The surface this nanobody covered is a patch of beta strands bordered by loops and a short helical stretch near the C-terminus. It mixes hydrophobic side chains with charged ones, many of them lysines, and it belongs to a YncE family protein from Flavobacteriales (the sequence may be just one domain).

Target sequence: MTKIYIANSFGNKDKVIFIIDNQKIYSVNSFGNKDKVVLIIDNQKIYTANSFGNNNKMILIIDGQKVYSANSFGNKDKIVLVIDGQKVHSANSFGNKNKVLFIIDNQKIYTANSFGNKDKCILINDGVYSLPELIACLSRISTF

Starting nanobody (VHH): EVQLVESGGGLVQAGGSLRLSCVASGITVSDSFMAWYRQPPGNERDWVATIITDTTLYADSVKGRFTVSRDNAKNTLYLQMNSLEPEDTATYYCWDIEREIWGQGTLVTVSS

This is the structural model for those sequences.
């Protein structure tokens, strides 16, 4: 079980925003405990969750360094992210790296400045996560 | 009970400006992880902006034209929309990410 915290302006843990457990992303209640399943990771694919906590709509597909949106048939649509080491880039219309959106440094996730370097720490994880789990959490804070 | 109420939508000509408000009750906006989404007619909701503590994130389509701010005294989140284009026509929603709560939306129509 891994907790994802909002970072305060000093780059330290503030409150828990997500919980990752058994390939599910949970929202949290006012006590910082699991509330409802919001995303489900299954074999490099990311789904929204229905009210029963089961797969609803496939939204993202991860294939190597590239993250794709999913069409209504559950197949790859367009490339939305390109992962390059610690950097998470948007993708241009040709599916190649565009600007750096996020930088992952150990347990901390940063926004990036216009030079592609760390700007502000926004999230801090408390444990281990997979690339699909990281991408699922990022998809909750922005659309790519 | 948490409620989010959007207002400030309306009809505006291209190039114009509007400011949307999201008044919150049952939560404190300054402590909340919030976002703006929009739903163009006949389409799915698209992300517009997210505010995380002191950091704001914007979709590329609105960056430089839209600004998110807070007024803690009024417990209100704002979306200032400048240089509006017909493609900005949508129902705009505020979203409490932590509690999974949407407002009812406010319609913005941008005429050419």
């Amino acid at each position: 079980m891994t907790k994802i915290y909002i970072a305060n302006s000093f780059g330290n843990k503030d409150k828990v925003i997500f919980i990752i457990d058994n390939q599910k992303i949970y929202s949290v209640n006012s006590f910082g405990n699991k509330d409802k399943v919001v995303l489900i990771i299954d074999n490099q694919k990311i789904y929204t969750a229905n009210s029963f906590g089961n797969n609803n709509k496939m939204i993202l597909i991860i294939d190597g360094q590239k993250v794709y949106s999913a069409n209504s048939f559950g197949n790859k649509d367009k490339i939305v992210l390109v992962i390059d080491g610690q950097k998470v880039h948007s993708a241009n219309s040709f599916g190649n790296k565009n600007k750096v959106l996020f930088i992952i440094d150990n347990q901390k996730i940063y926004t990036a400045n216009s030079f592609g370097n760390k700007d502000k720490c926004i999230l801090i994880n408390d444990g281990v996560y997979s690339l699909p789990e990281l991408i699922a959490c990022l998809s909750r804070i922005s659309t790519f | 009970e948490v409620q989010l109420v959007e207002s400030g939508g309306g009809l505006v000509q291209a190039g114009g400006s509007l400011r949307l408000s999201c008044v919150a009750s049952g939560i404190t906006v300054s402590d909340s992880f919030m976002a703006w989404y929009r739903q163009p007619p006949g389409n799915e909701r698209d992300w517009v902006a997210t505010i995380i503590t002191d950091t704001t994130l914007y979709a590329d389509s609105v960056k430089g034209r839209f600004t998110v701010s807070r007024d803690n005294a009024k417990n209100t989140l704002y979306l200032q929309m400048n240089s509006l284009e017909p493609e900005d026509t949508a129902t705009y929603y505020c979203w409490d990410i932590e509690r999974e709560i949407w407002g009812q939306g406010t319609l913005v129509t941008v005429s050419s």

All structures and binding outcomes here are computational predictions from a model, and none was measured experimentally. Residues are numbered sequentially along each chain, without an antibody numbering scheme. A script chose the edits, and each trial was compared with the parent, meaning the best design up to that point. The first parent was the starting nanobody, which the model could not place on the target with confidence.

Trial 1 made the edit p.Thr55Gln in the binder's CDR2, and it was expected to hurt binding. Glutamine is longer and more flexible than threonine, but neither version had a reliable position on the target, so no contact could explain the difference. The edit was dropped.

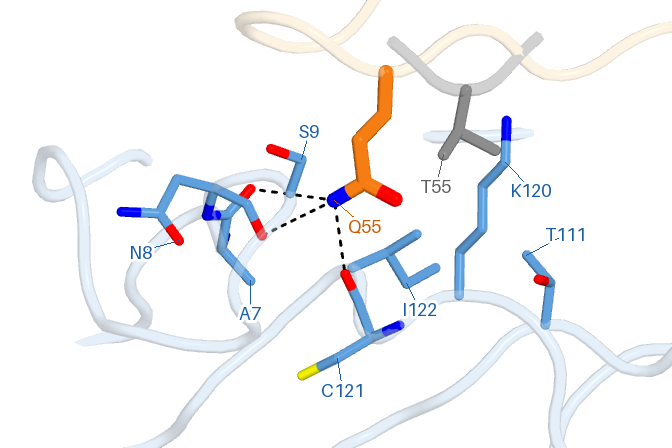
The binder's p.Thr55Gln near target Thr111, Lys120 and Ile122, with the old side chain in gray, the new one in orange and target residues in blue. Throughout, dashed lines are the polar contacts of just the one model drawn; the text follows the consensus of the predictions, so the two can differ.

Trial 2 tried p.Thr53Gly, also in CDR2, which was predicted to be roughly neutral. Removing the side chain left the binding mode as uncertain as before, and the parent stayed.

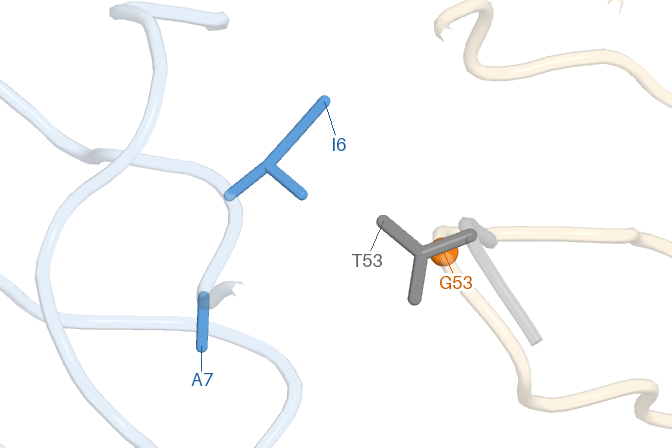
The binder's p.Thr53Gly beside target Ile6 and Ala7.

Trial 3 paired p.Thr55Ser with p.Leu57Ile in CDR2, and the calculation disfavored the result. One edit removed a methyl group and the other moved a branch closer to the backbone. With no trustworthy complex to inspect, the cause was unclear, and neither was kept.

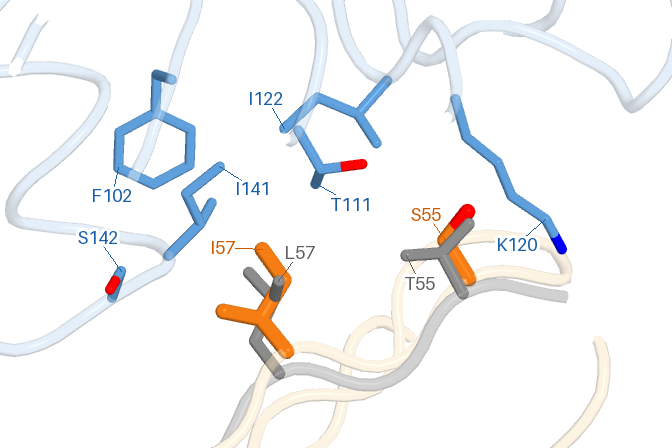
The binder's p.Thr55Ser and p.Leu57Ile with target residues including Thr111, Ile122 and Ile141.

In trial 4, p.Thr53Arg was predicted to stabilize the complex. The nanobody now settled into a defined position, with Arg53 lying against target Ile6 and forming a salt bridge with target Asp14. Arginine has a hydrocarbon stem and a charged tip, which probably let it serve both neighbors despite the like charge of target Lys15 nearby. This design became the parent.

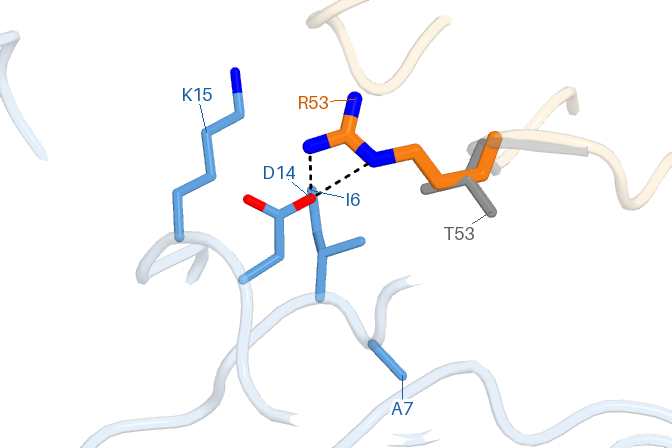
The binder's p.Thr53Arg among target Ile6, Ala7, Asp14 and Lys15.

Trial 5 combined p.Asp31Gly in CDR1 with p.Asp54Tyr in CDR2, giving a variant predicted to bind worse. In the parent, Asp31 and Asp54 made backbone hydrogen bonds to target Lys15 and Lys120, respectively. The variant could no longer be placed reliably. Losing negative charge beside lysines may have mattered, as may altered loop shape, but the edits were not tested separately. Both aspartates stayed.

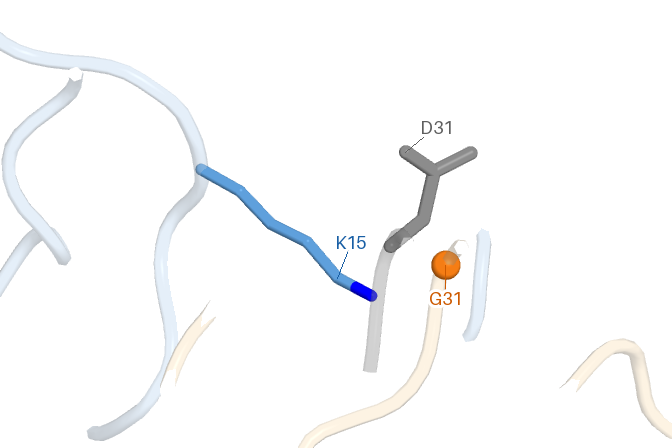
The binder's p.Asp31Gly next to target Lys15.

Trial 6 introduced p.Thr50Ser and p.Arg53Lys in CDR2, a pair predicted to be strongly deleterious. Thr50 had hydrogen-bonded to the backbone of target Ile141, while Arg53 had engaged Ile6 and Asp14. Serine keeps the hydroxyl and lysine keeps the charge, yet the defined binding mode disappeared. Threonine's methyl or arginine's broad guanidinium group may have been needed, and the trial could not say which. Both edits were discarded.

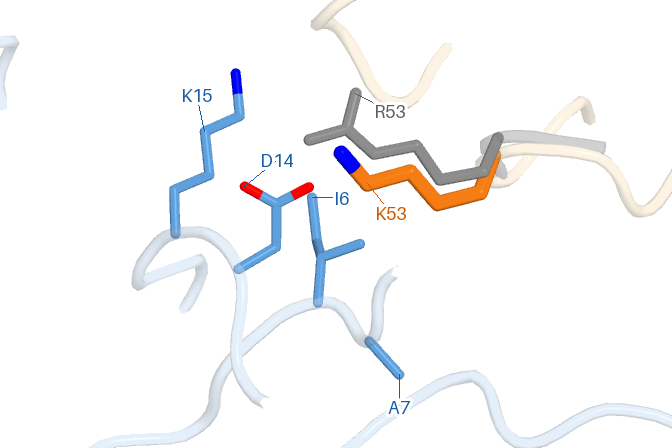
The binder's p.Arg53Lys, with the variant overlaid on the earlier design's pose, near target Ile6, Asp14 and Lys15.

Trial 7 moved to CDR3 with p.Glu100Asp, which was expected to help binding. Glu100 had touched target Val38 and formed a salt bridge with target Arg140. Asp100 kept both and also engaged target Lys36 through close contact, a salt bridge and a backbone hydrogen bond. The shorter side chain seemed to position its charge better between the basic residues. Although binder Ile52 lost touch with target Ile141, the edit was carried forward.

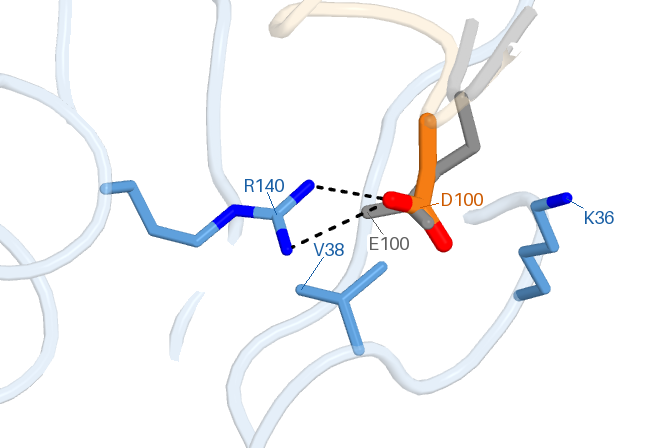
The binder's p.Glu100Asp with target Lys36, Val38 and Arg140.

Trial 8 tested p.Leu57Val in CDR2, and it was predicted to destabilize the complex severely. Leu57 had rested against target Thr111, whereas the valine variant had no dependable placement. Valine is shorter and branches next to the backbone, so it may have fallen short or disturbed the loop, though that modest contact hardly explained so large an effect. Leucine remained.

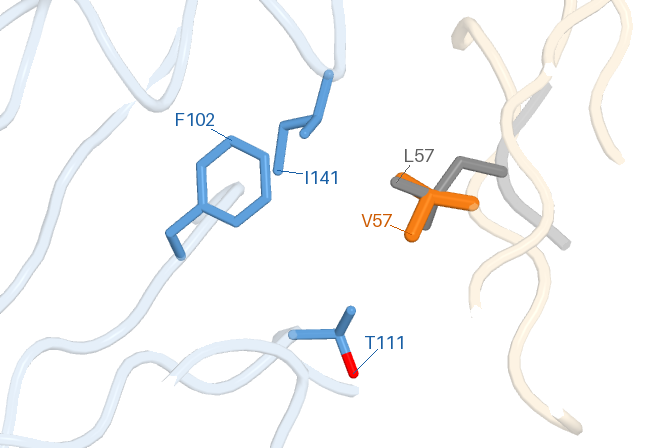
The binder's p.Leu57Val near target Phe102, Thr111 and Ile141.

In trial 9, p.Asp100Gln was strongly disfavored by the calculation. A neutral amide cannot replace Asp100's salt bridges to target Lys36 and Arg140, and the model lost confidence in the complex. Glutamine is about the size of the glutamate that had been tolerated here, so the missing charge was the likelier cause. Asp100 was retained.

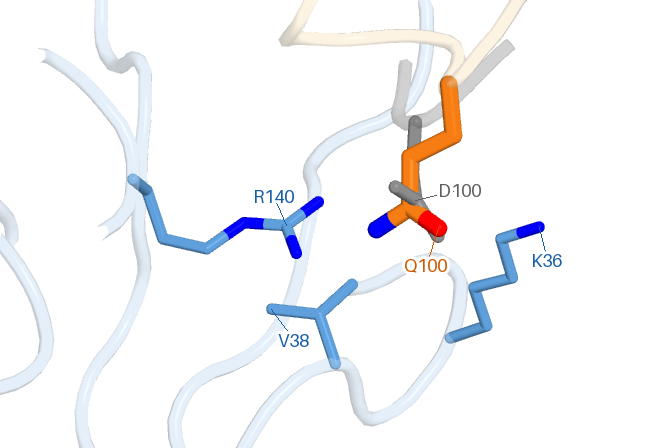
The binder's p.Asp100Gln beside target Lys36, Val38 and Arg140.

Trial 10 reversed a charge with p.Arg53Asp, and the variant was predicted to bind far worse. Its position on the target became uncertain. Aspartate would be expected to repel target Asp14, and it lacks the long stem that had lain against Ile6. Any attraction to target Lys15 apparently did not compensate, and the parent stood.

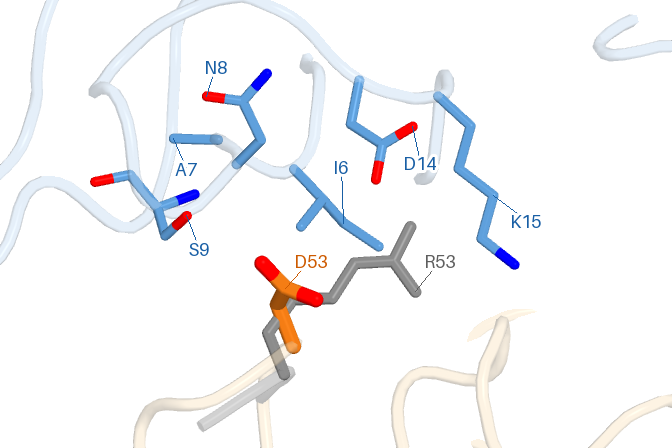
The binder's p.Arg53Asp with target residues including Ile6, Asp14 and Lys15.

Trial 11 put p.Ile97Met and p.Arg99Ser into CDR3, which together were expected to hurt binding badly. Ile97 had nestled against target Phe18 and Arg140 and made a backbone hydrogen bond to the latter. Arg99 had sat near the like charge of target Lys15, so removing it might have looked helpful, but no convincing complex emerged. Flexible methionine may have fitted less well, or Arg99 may have had a role its contacts did not show. Neither edit survived.

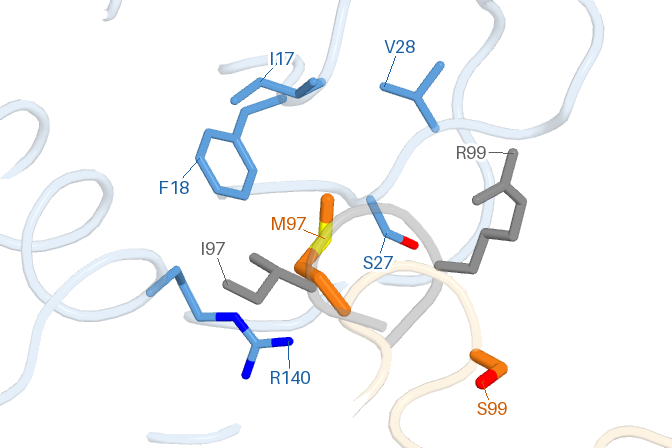
The binder's p.Ile97Met and p.Arg99Ser with target residues including Phe18, Val28 and Arg140.

Trial 12 joined p.Val29Leu in CDR1 with p.Glu98Arg in CDR3, and the pair was predicted to be strongly beneficial. Binder position 29 had no consistent target contact before or after. Glu98 had formed a salt bridge with target Lys15 and touched Ile17. Arg98 gave up that bridge but lay along target Lys15, Ile17 and Val28, hydrogen-bonded to the backbone of Val16, and made a backbone-to-backbone hydrogen bond with Val28.

Elsewhere, binder Arg99 gained a hydrogen bond to target Ser30, Thr50 settled against Ile141, and Arg53 no longer sat close to Lys15. Binder Asp31 traded its backbone hydrogen bond to Lys15 for a packing contact, and Ile97 lost its hydrogen bond to Arg140. The contacts suggested that Arg98's close fit outweighed the lost charge pair, but an indirect contribution from Leu29 could not be excluded. Both edits entered the parent.

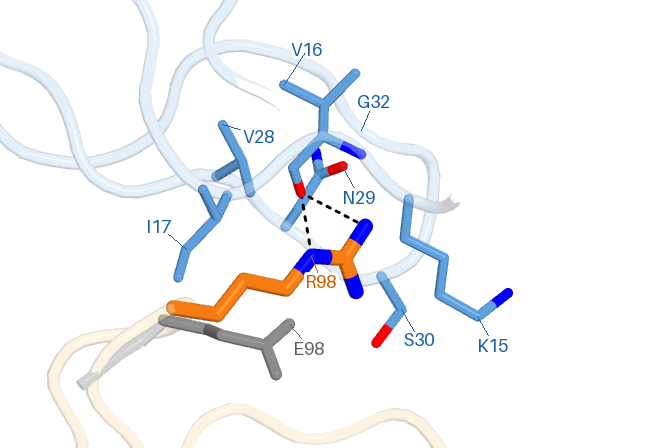
The binder's p.Glu98Arg among target residues including Lys15, Val16, Ile17 and Val28.

Trial 13 made p.Ile52Arg in CDR2 and p.Arg98Tyr in CDR3, a combination predicted to destabilize the complex greatly. Ile52 had touched target Ile122, a hydrophobic neighbor unlikely to welcome a charge, and Arg98 had supplied the network around Val16 and Val28. The variant lacked a well-defined binding mode, and this trial alone could not apportion the loss. It was set aside.

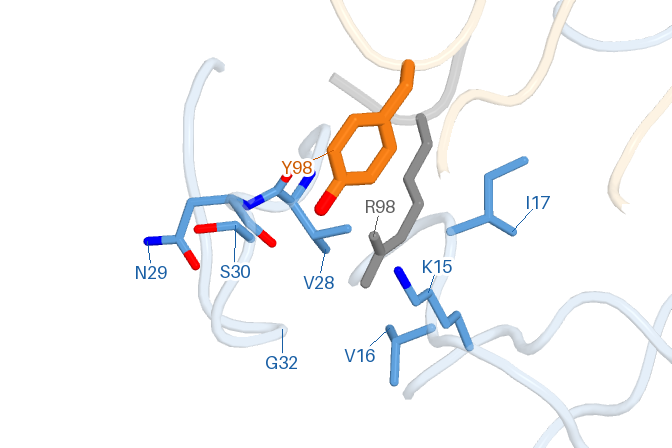
The binder's p.Arg98Tyr near target Lys15, Val16, Ile17 and Val28.

Trial 14 applied p.Arg98Tyr alone, and it too was predicted to bind far worse. Again the model could not place the nanobody securely. A rigid ring probably could not follow arginine's path along target Lys15, Ile17 and Val28 while reaching the Val16 backbone. This edit was thus sufficient for a large loss, leaving the effect of p.Ile52Arg unknown. Arg98 stayed.

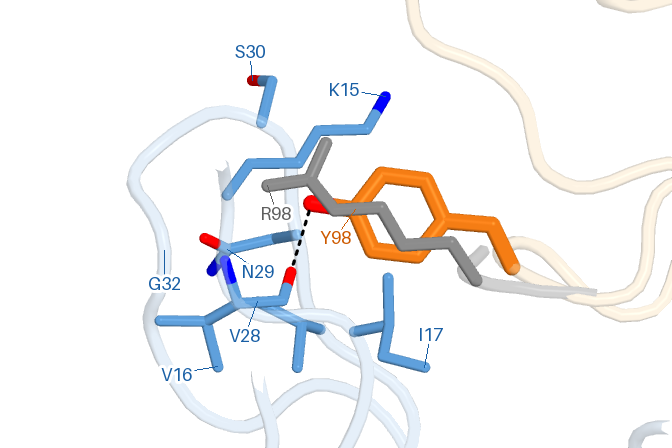
The binder's p.Arg98Tyr with target residues including Val16, Ile17, Val28 and Ser30.

Trial 15 brought together p.Ile52Leu in CDR2 and p.Trp95Tyr in CDR3, and the calculation favored them. Leu52 kept isoleucine's contact with target Ile122 and also reached Ile6. Tyr95 lay against target Arg140, as tryptophan had, and added a hydrogen bond to it. Binder Phe33 gained contact with target Lys15 and Arg99 with Ser30, while Thr55 lost touch with Lys120. Either edit could have driven the gain, and both were carried forward.

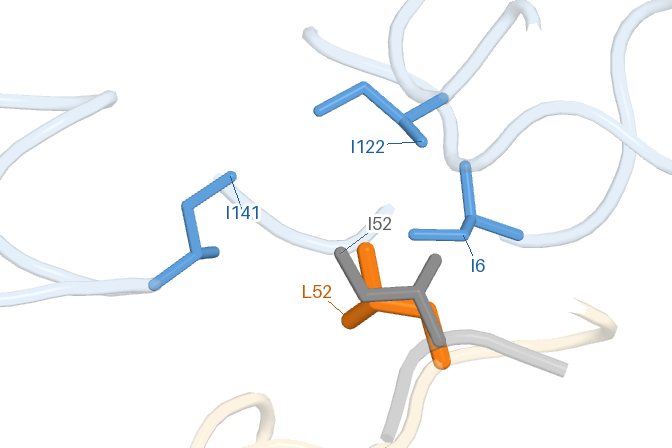
The binder's p.Ile52Leu among target Ile6, Ile122 and Ile141.

Trial 16 tried p.Leu57Phe in CDR2 with p.Ile97Glu in CDR3, which were predicted to be highly deleterious. Leu57 had only grazed target Thr111, Ile141 and Ser142, while Phe57 pressed against these and Phe102. Glu97 exchanged isoleucine's contact with target Phe18 for a salt bridge with Arg140. Binder Arg53 gained contact with target Asn8, Phe33 shifted from Ile6 and Lys15 toward Phe18 and Ile141, and framework Asp60 lost its salt bridge with target Lys99. The new contacts may have cost the fit elsewhere, or a charge may have been unwelcome beside Phe18. The causes could not be separated, and neither edit was kept.

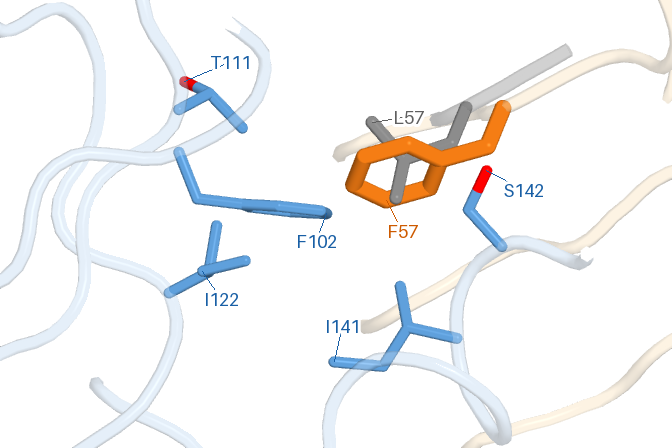
The binder's p.Leu57Phe with target residues including Phe102, Thr111, Ile141 and Ser142.

The best design overall came from trial 15 and carried p.Val29Leu, p.Ile52Leu, p.Thr53Arg, p.Trp95Tyr, p.Glu98Arg and p.Glu100Asp. It was predicted to bind far better than the start, with a confidently modelled interface.

Final nanobody: EVQLVESGGGLVQAGGSLRLSCVASGITLSDSFMAWYRQPPGNERDWVATILRDTTLYADSVKGRFTVSRDNAKNTLYLQMNSLEPEDTATYYCYDIRRDIWGQGTLVTVSS

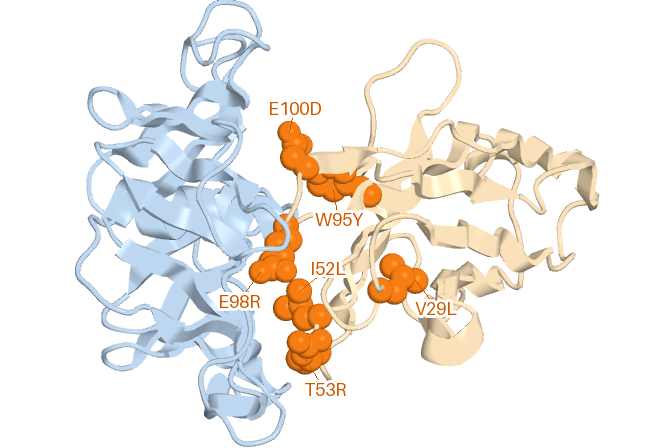
The whole final complex, with the target in pale blue, the binder in pale orange and side chains that differ from the start as orange spheres.

For this target, the predictions favored arginine at binder position 53 to pair with target Asp14, arginine at 98 to lie along Lys15, Ile17 and Val28 and reach the Val16 backbone, and a short acid at 100 between Lys36 and Arg140. Around these, the preferred design used hydrophobic side chains: Phe33 against target Ile6, Lys15 and Ile17, Leu52 against Ile6 and Ile122, and Ile97 against Phe18. Binder Thr50, Asp54, Tyr95 and Arg99 supplied hydrogen bonds to target Ile141, Lys120, Arg140 and Ser30, respectively. The framework was never varied but also took part, with Glu44 and Asp60 pairing with target Lys57 and Lys99, and Trp47 covering Ser142 and Thr143.

The clearest things to avoid, according to the calculations, were an acid at binder position 53, tyrosine at 98, a neutral amide at 100 and valine at 57. Glutamine at 55 was also disfavored, though only tried in the starting design, and every variant that replaced Leu57 or Ile97 fared worse, mostly alongside a second edit. On this lysine-rich surface, the predictions favored side chains whose length, shape and charge suited their immediate neighbors, and an added salt bridge was no guarantee of a gain.